How a nanobody might hold an ester cyclase: a walk through its interface

Our target was an ester cyclase from a Chloroflexota bacterium, and our binder was a nanobody, a single antibody domain that reaches its target mainly through three loops, CDR1, CDR2 and CDR3. Nothing here was measured at the bench: the structures and the binding outcomes were all computed. Residues are numbered straight along each chain.

The target's sequence: MSDLTSRNKALMRRVYEELWNQARASQAVEIFDRPQGVERFVSQFLSSFPDLQHTIEEMIAEDDRVAVRFSARGTHTGQWLHFAPTGLSIQYTGVTLARFARDKIIAHETWWDKAGLMEQIMGGKQ

The starting nanobody: QVQLVESGGGLVQAGGSLRLSCAVSGRSLLDFTMGWFRQAPGKEREFVAGIDWDGSRTYVADSAKGRFTISRDNAKNSVYLQMDSLKPEDTALYYCAARASYDFFRSTSESQYDYWGQGTQVTVSS

A model of the two together, with the target as the first chain:
Amino acid sequence: MSDLTSRNKALMRRVYEELWNQARASQAVEIFDRPQGVERFVSQFLSSFPDLQHTIEEMIAEDDRVAVRFSARGTHTGQWLHFAPTGLSIQYTGVTLARFARDKIIAHETWWDKAGLMEQIMGGKQ
Amino acid sequence: QVQLVESGGGLVQAGGSLRLSCAVSGRSLLDFTMGWFRQAPGKEREFVAGIDWDGSRTYVADSAKGRFTISRDNAKNSVYLQMDSLKPEDTALYYCAARASYDFFRSTSESQYDYWGQGTQVTVSS
Repeated sequence: MSDLTSRNKALMRRVYEELWNQARASQAVEIFDRPQGVERFVSQFLSSFPDLQHTIEEMIAEDDRVAVRFSARGTHTGQWLHFAPTGLSIQYTGVTLARFARDKIIAHETWWDKAGLMEQIMGGKQ
Repeated sequence: QVQLVESGGGLVQAGGSLRLSCAVSGRSLLDFTMGWFRQAPGKEREFVAGIDWDGSRTYVADSAKGRFTISRDNAKNSVYLQMDSLKPEDTALYYCAARASYDFFRSTSESQYDYWGQGTQVTVSS
């Protein structure tokens, strides 16, 4: 494992541990080359699920890429999309693939179970 | 309440051009990755083009590559689809969609988009 992949994995871990789990969206400026979109999204998503906690289930790195399989748990206590808060416990899983340059994330894509989250919220109201 | 309203559709002869507009209200366009989708009669809705939250990256579907251009004007809170060299196969109902996301993503799946417009009809005669 190269020193580069170790540094990239450390940066990726900070996304989950600092931005998400400690609600420090402003730390995006240290990790992402275009941090403003990340900061807005994390802040807004945490307004819906302010106790959200991510767990890194698996992290692999090769060359300039890191992939993470994660899970998340929280409580639906704020407006999310068109859904008023339900107070329900929620959970979901996903995968992020990130590309790095100069110790910054320069591109990333996340596939996550948004449909499953919507079903949890709607099912609890039925 | 976020609303997306498409305009600019109509009837055009093959080889012609149209410019579609999508006005976003309720939230800043900077919160969103934006996309255009279309649905021809009897077919599944399909991705046409997408643009990230700051406009720095765009995707265009292979069927429209070189002919369609997506752009955004954050001051007008609007997204545009310039359609040139139109073909009868481009006849469809065109939808604007918004995705609240911190990642740049080729969001070709409609399930990844959070808000949708009502659509504007484009009809290309031969």

In the starting model, the nanobody sat on a patch of the target built from a helix around Gln36 to Gln44, a strand around His108 to Thr110, and nearby loops. CDR1 placed Asp31 in a salt bridge with the target's Arg40. CDR2 brought Asp52 and Asp54 to the target's Arg34, with Trp53 packed beside them. CDR3 did the greasy work: Tyr102 lay against the target's Trp20, Val38, Phe41 and His108, while Asp103 bonded to the backbone of Thr110. Further along, Asp114 paired with Lys114 and Tyr115 covered Leu81 and His82.

Step one made two mutations: histidine in place of Arg27 in CDR1, and glutamine in place of Tyr102 in CDR3. Arg27 only grazed the target's Gln44, while Tyr102 packed against the cluster just described. Per the model, this pair probably impaired recognition of the target, so the start remained the best design so far. No reliable placement emerged for the variant. Glutamine is polar and has no ring, which may have cost the packing.

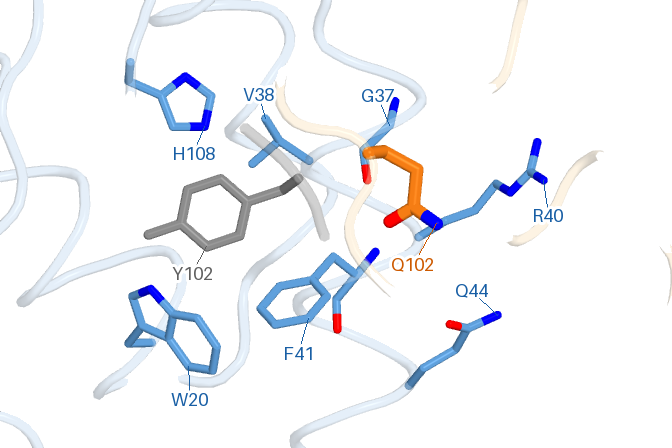
Glutamine in place of Tyr102, with the old side chain in gray, the new one in orange, and target residues including Val38, Phe41 and His108 in blue. Each close-up shows one of several predicted models, with close polar atoms joined by dashes; the description keeps to bonds found in a majority of the models.

Step two put leucine in place of Asp54, arginine in place of Tyr59, and leucine in place of Phe104. Asp54 held a salt bridge with the target's Arg34; Tyr59 had no lasting contact, and Phe104 made only slight ones. After these mutations, the binder was predicted to bind far more loosely, and they were dropped. The model gave no trustworthy new contacts. Leucine carries no charge, so it could not have kept the pairing with Arg34, a plausible part of the loss.

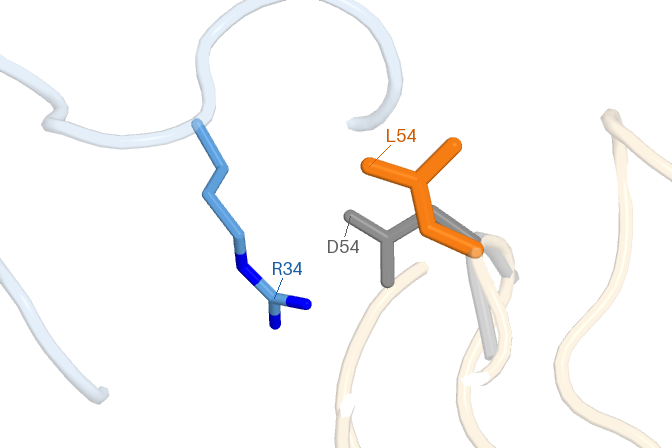
Leucine in place of Asp54, laid onto the earlier design's pose, beside the target's Arg34.

Step three put serine in place of Asp31 and glutamine in place of Asp54. Asp31 bridged to the target's Arg40 and bonded to Gln44; Asp54 again faced Arg34. Now, when it came to this pair, predicted binding got much worse, and the start stayed in place. Here too the variant's position was uncertain. Both replacements are polar but uncharged, so the likely trouble was the loss of two negative charges facing two arginines.

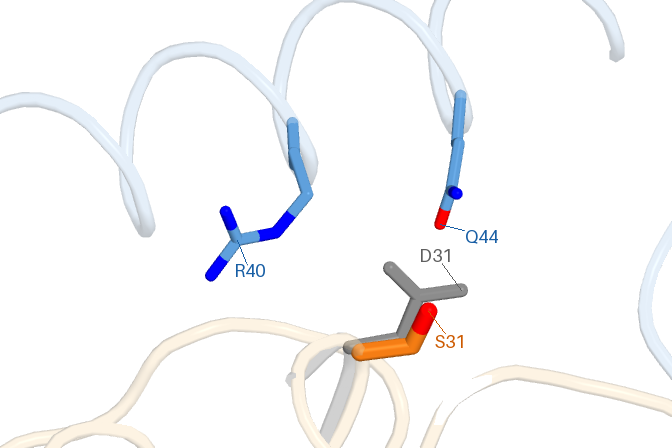
Serine in place of Asp31, laid onto the earlier design's pose, beside the target's Arg40 and Gln44.

Step four put phenylalanine in place of Tyr102 and leucine in place of Phe105, both in CDR3. Tyr102 had its packing cluster and a backbone hydrogen bond to His108; Phe105 leaned on the target's Glu109. Set against the best design so far, the double mutant was predicted to bind better, and it became the new best. Phe102 packed on Gly37, Val38, Phe41 and His108, and Leu105 reached Trp111 as well as Glu109. Some CDR2 contacts disappeared, including Asp52's salt bridge with Arg34. Losing tyrosine's polar hydroxyl may have suited this greasy pocket, though the two mutations were not separated.

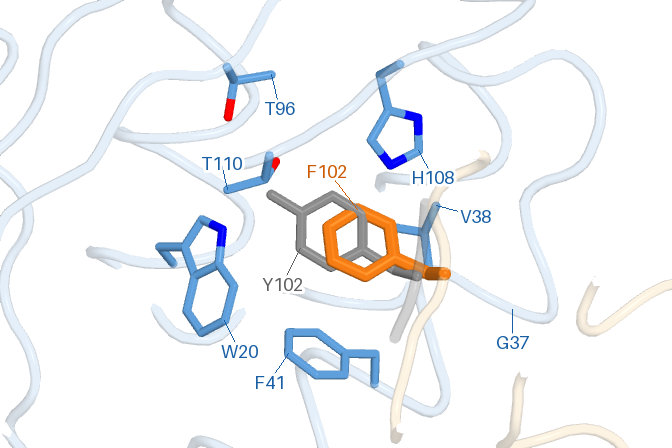
Phenylalanine in place of Tyr102, near target residues including Val38, Phe41 and His108.

Step five put threonine in place of Ser56, leucine in place of Phe104, and arginine in place of Tyr115. Ser56 scarcely met the target's Arg34, Phe104 packed on Ala107 and shared a backbone bond with His108, and Tyr115 covered Leu81 and His82. Per the model, this trio probably impaired recognition of the target severely, and it was set aside. The new arrangement could not be read with confidence. Two aromatic rings were lost at once, which may be why.

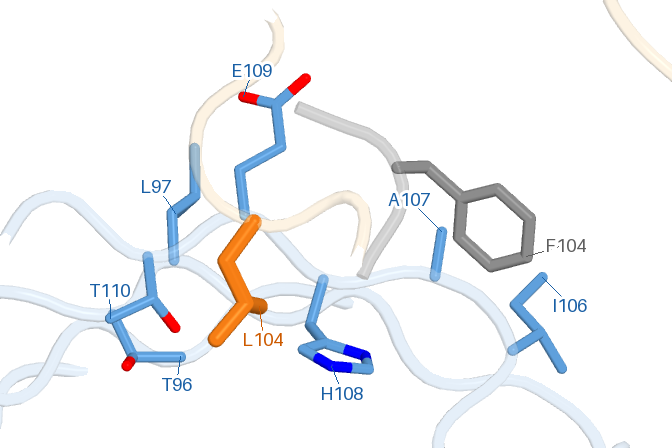
Leucine in place of Phe104, laid onto the earlier design's pose, near target residues including Ala107 and His108.

Step six put isoleucine in place of Leu30 and arginine in place of Asp103. Leu30 packed on the target's Arg40 and bonded to it through its own backbone; Asp103 packed on His108 and Glu109, and its side chain bonded to the backbone of Thr110. After these mutations, the binder was predicted to bind far more loosely, so the step-four design was kept. The model offered no dependable contacts. Arginine is much longer than aspartate and opposite in charge, so it probably could not fill the same role.

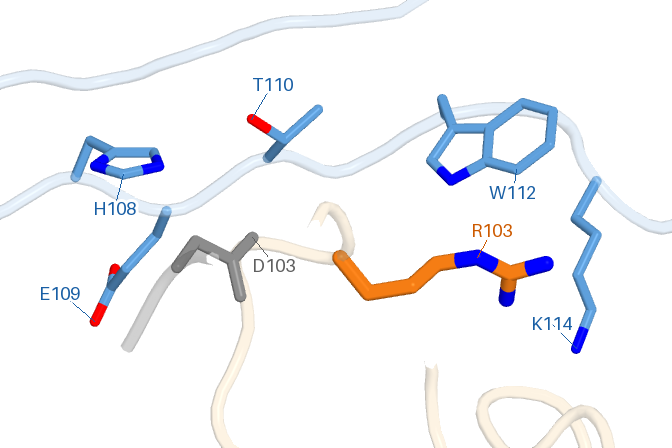
Arginine in place of Asp103, laid onto the earlier design's pose, near target residues including His108, Glu109 and Thr110.

Step seven put isoleucine in place of Leu30 again, now with tyrosine in place of Phe102. Leu30 still held Arg40, and Phe102 sat in its pocket with a backbone bond to His108. Now, when it came to this pair, predicted binding got worse, and neither mutation was kept. Ile30 still packed on Arg40, but Tyr102 no longer engaged His108. The returning hydroxyl may have fitted poorly among greasy neighbors, though Ile30 could share the blame.

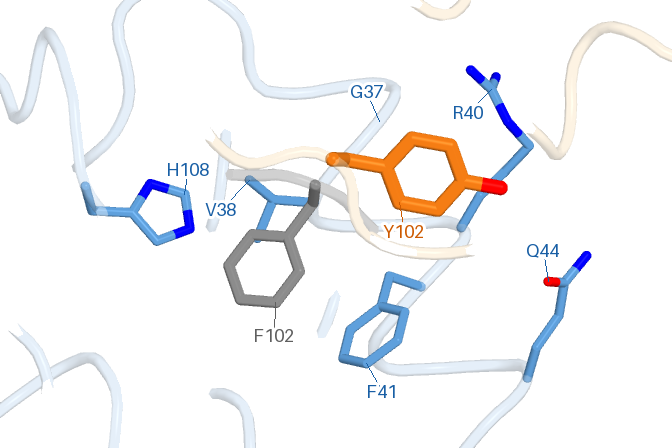
Tyrosine in place of Phe102, near target residues including Val38, Phe41 and His108.

Step eight put arginine in place of Ser56 in CDR2, and leucine in place of Arg99 and valine in place of Ala100 in CDR3. The old residues made only glancing contacts, with Arg34, Thr110 and Phe41 of the target respectively. Set against the best design so far, this triple mutant was predicted to bind better, and it was carried forward. Val100 now packed on Phe41, while Arg56 lay along Arg34 despite their matching charges. Phe102 lost its backbone bond to His108. Valine's extra greasy bulk is one likely contributor, but the three changes came as a set.

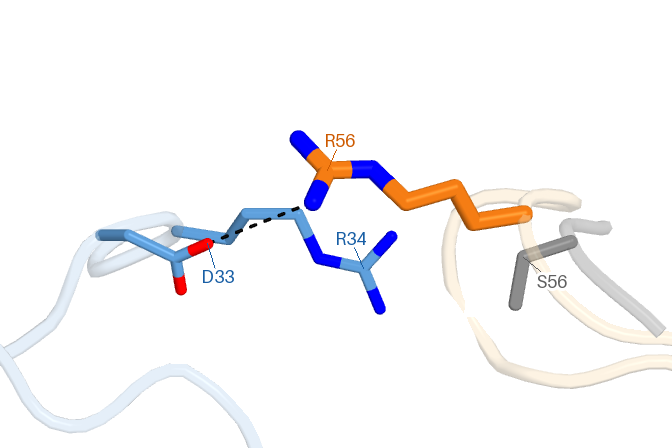
Arginine in place of Ser56, near the target's Asp33 and Arg34.

Step nine put glutamate in place of Leu30, isoleucine in place of Thr33, and aspartate in place of Ser101. Leu30 packed on the target's Arg40; the other two had no stable contact. Per the model, this trio probably enhanced recognition of the target, and it became the new best. Glu30 formed a salt bridge with Arg40, Asp101 just reached Phe41, and Ile33 stayed clear of the target. Opposite charges at position 30 may have helped, but nothing isolated that effect.

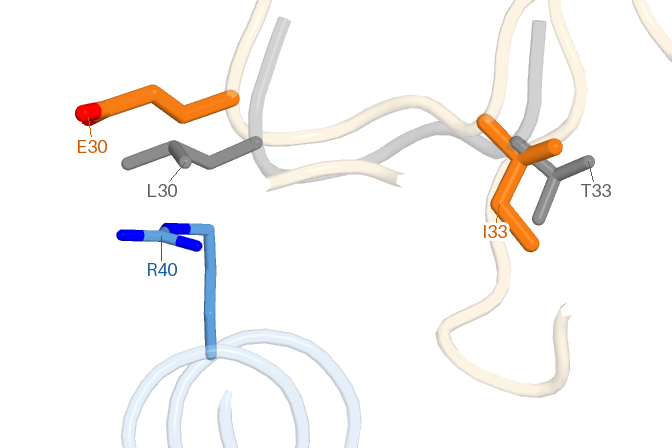
Glutamate in place of Leu30 and isoleucine in place of Thr33, near the target's Arg40.

Step ten put leucine in place of Val100 and glycine in place of Asp103. Val100 packed on the target's Phe41 and Leu81; Asp103 packed on Glu109 and bonded to Thr110's backbone. After these mutations, the binder was predicted to bind far more loosely, and the step-nine design stood. No firm pose came back. Glycine has no side chain to replace aspartate's bond, a likely part of the damage.

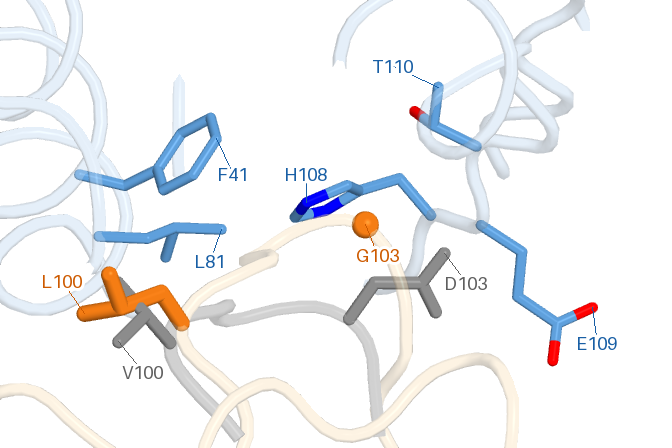
Glycine in place of Asp103 and leucine in place of Val100, near target residues including Phe41, Glu109 and Thr110.

Step eleven put leucine in place of Glu30 and proline in place of Glu110. Glu30 had its salt bridge with the target's Arg40, while Glu110 touched nothing steadily. Now, when it came to this pair, predicted binding got better, and both mutations were kept. Leu30 packed on Arg40 without the salt bridge, Pro110 stayed off the target, and Tyr115 regained its packing on His82. The contacts do not really explain the gain.

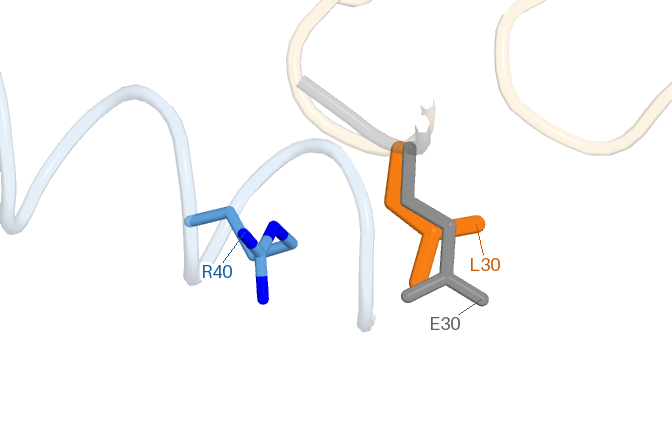
Leucine in place of Glu30, beside the target's Arg40.

Step twelve put leucine in place of Arg27 and tyrosine in place of Asp52. Arg27 now hydrogen-bonded to the target's Gln44, and Asp52 was again bridged to Arg34. Set against the best design so far, the double mutant was predicted to bind far worse, and it was discarded. Its pose was unclear. Tyrosine lacks the negative charge that answered Arg34, which may account for some of the loss.

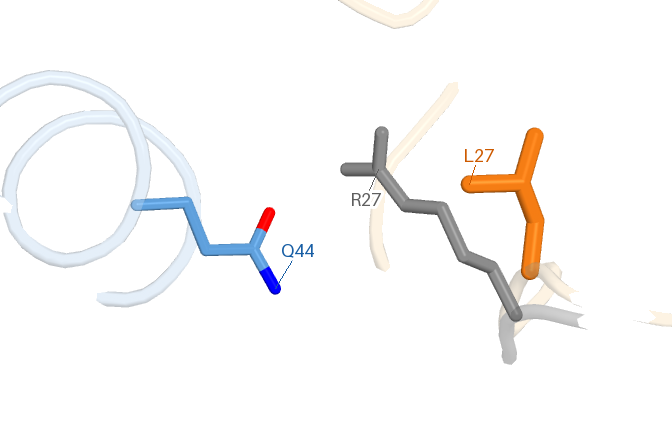
Leucine in place of Arg27, laid onto the earlier design's pose, beside the target's Gln44.

Step thirteen put serine in place of Arg27, tyrosine in place of Asp101, and phenylalanine in place of Tyr115. Arg27 bonded to Gln44, Asp101 brushed Phe41, and Tyr115 packed on Leu81 and His82. Per the model, this trio probably impaired recognition of the target badly, and the step-eleven design remained. The model did not settle on new contacts. Serine is much shorter than arginine and uncharged, so the link to Gln44 was probably hard to keep.

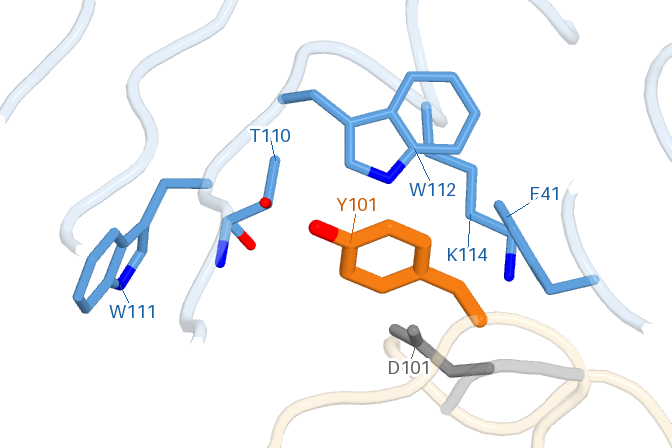
Tyrosine in place of Asp101, laid onto the earlier design's pose, near target residues including Phe41 and Trp111.

Step fourteen put threonine in place of Leu30, tyrosine in place of Asp31, and phenylalanine in place of Tyr115. Leu30 packed on Arg40, Asp31 bridged to Arg40 and bonded to Gln44, and Tyr115 covered Leu81 and His82. After these mutations, the binder was predicted to bind far more loosely, and none was adopted. Tyr31 packed on Arg40 and Gln44, and Phe115 kept its predecessor's packing. The likeliest loss was the charge pairing between Asp31 and Arg40.

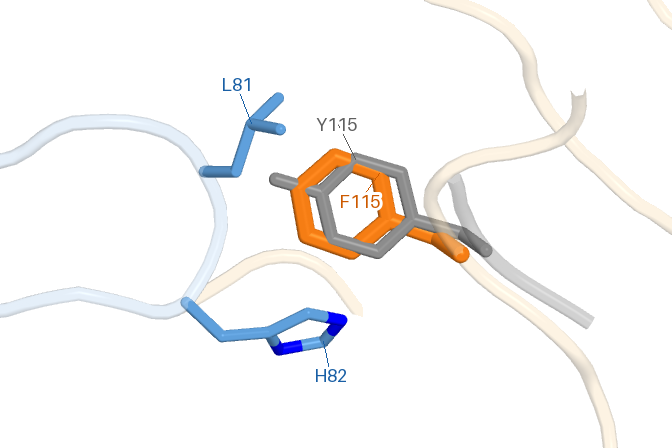
Phenylalanine in place of Tyr115, near the target's Leu81 and His82.

Step fifteen put glycine in place of Ser28 and asparagine in place of Asp101. Ser28 lightly touched the target's Arg40, and Asp101 lightly touched Phe41. Now, when it came to this pair, predicted binding got worse, and the step-eleven design was retained. Gly28 lost its faint contact, while Asn101 kept its own. Such small differences leave the result largely unexplained.

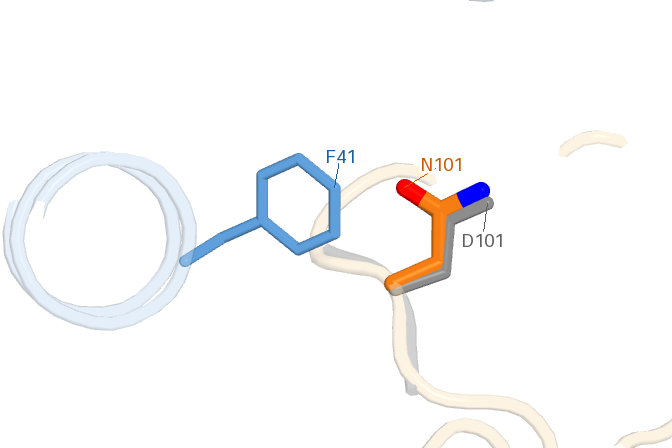
Asparagine in place of Asp101, beside the target's Phe41.

That left the step-eleven design as the overall best, predicted to bind far better than the start.

The final nanobody: QVQLVESGGGLVQAGGSLRLSCAVSGRSLLDFIMGWFRQAPGKEREFVAGIDWDGRRTYVADSAKGRFTISRDNAKNSVYLQMDSLKPEDTALYYCAALVDFDFLRSTSPSQYDYWGQGTQVTVSS

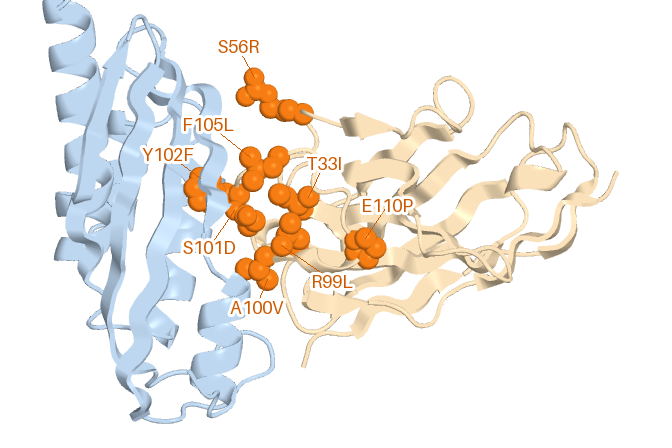
The whole final complex, with the target in pale blue, the binder in pale orange, and the side chains that differ from the start as orange spheres.

So what does this target seem to want? Above all, the predictions favor acids facing its arginines: Asp31 toward Arg40, and Asp52 and Asp54 toward Arg34. Every uncharged replacement there came out far worse, though always alongside other mutations. Arg27, bonded to Gln44, also looks worth keeping; histidine, leucine and serine all arrived in losing combinations.

In CDR3, the predictions favor a greasy aromatic at position 102, with phenylalanine ahead of tyrosine and glutamine a poor choice. Valine at 100 suits the neighborhood of Phe41 and Leu81, while the larger leucine appeared in a much weaker pair. Asp103 should stay a short acid, since both arginine and glycine came with large losses. Keep Phe104 and Tyr115 too: no combination that changed either was favored, even when Phe115 preserved the packing.

Other positions call for more caution. Position 30 accepted both leucine and glutamate in improving sets, so its charge is no simple rule. Arg56 shows that a matching charge near Arg34 can be tolerated, not that it helps. Aspartate at 101 was favored in company, without a clear contact to explain it. The safest reading is to preserve the acid pairs and the greasy CDR3 core, and to test the uncertain mutations one at a time.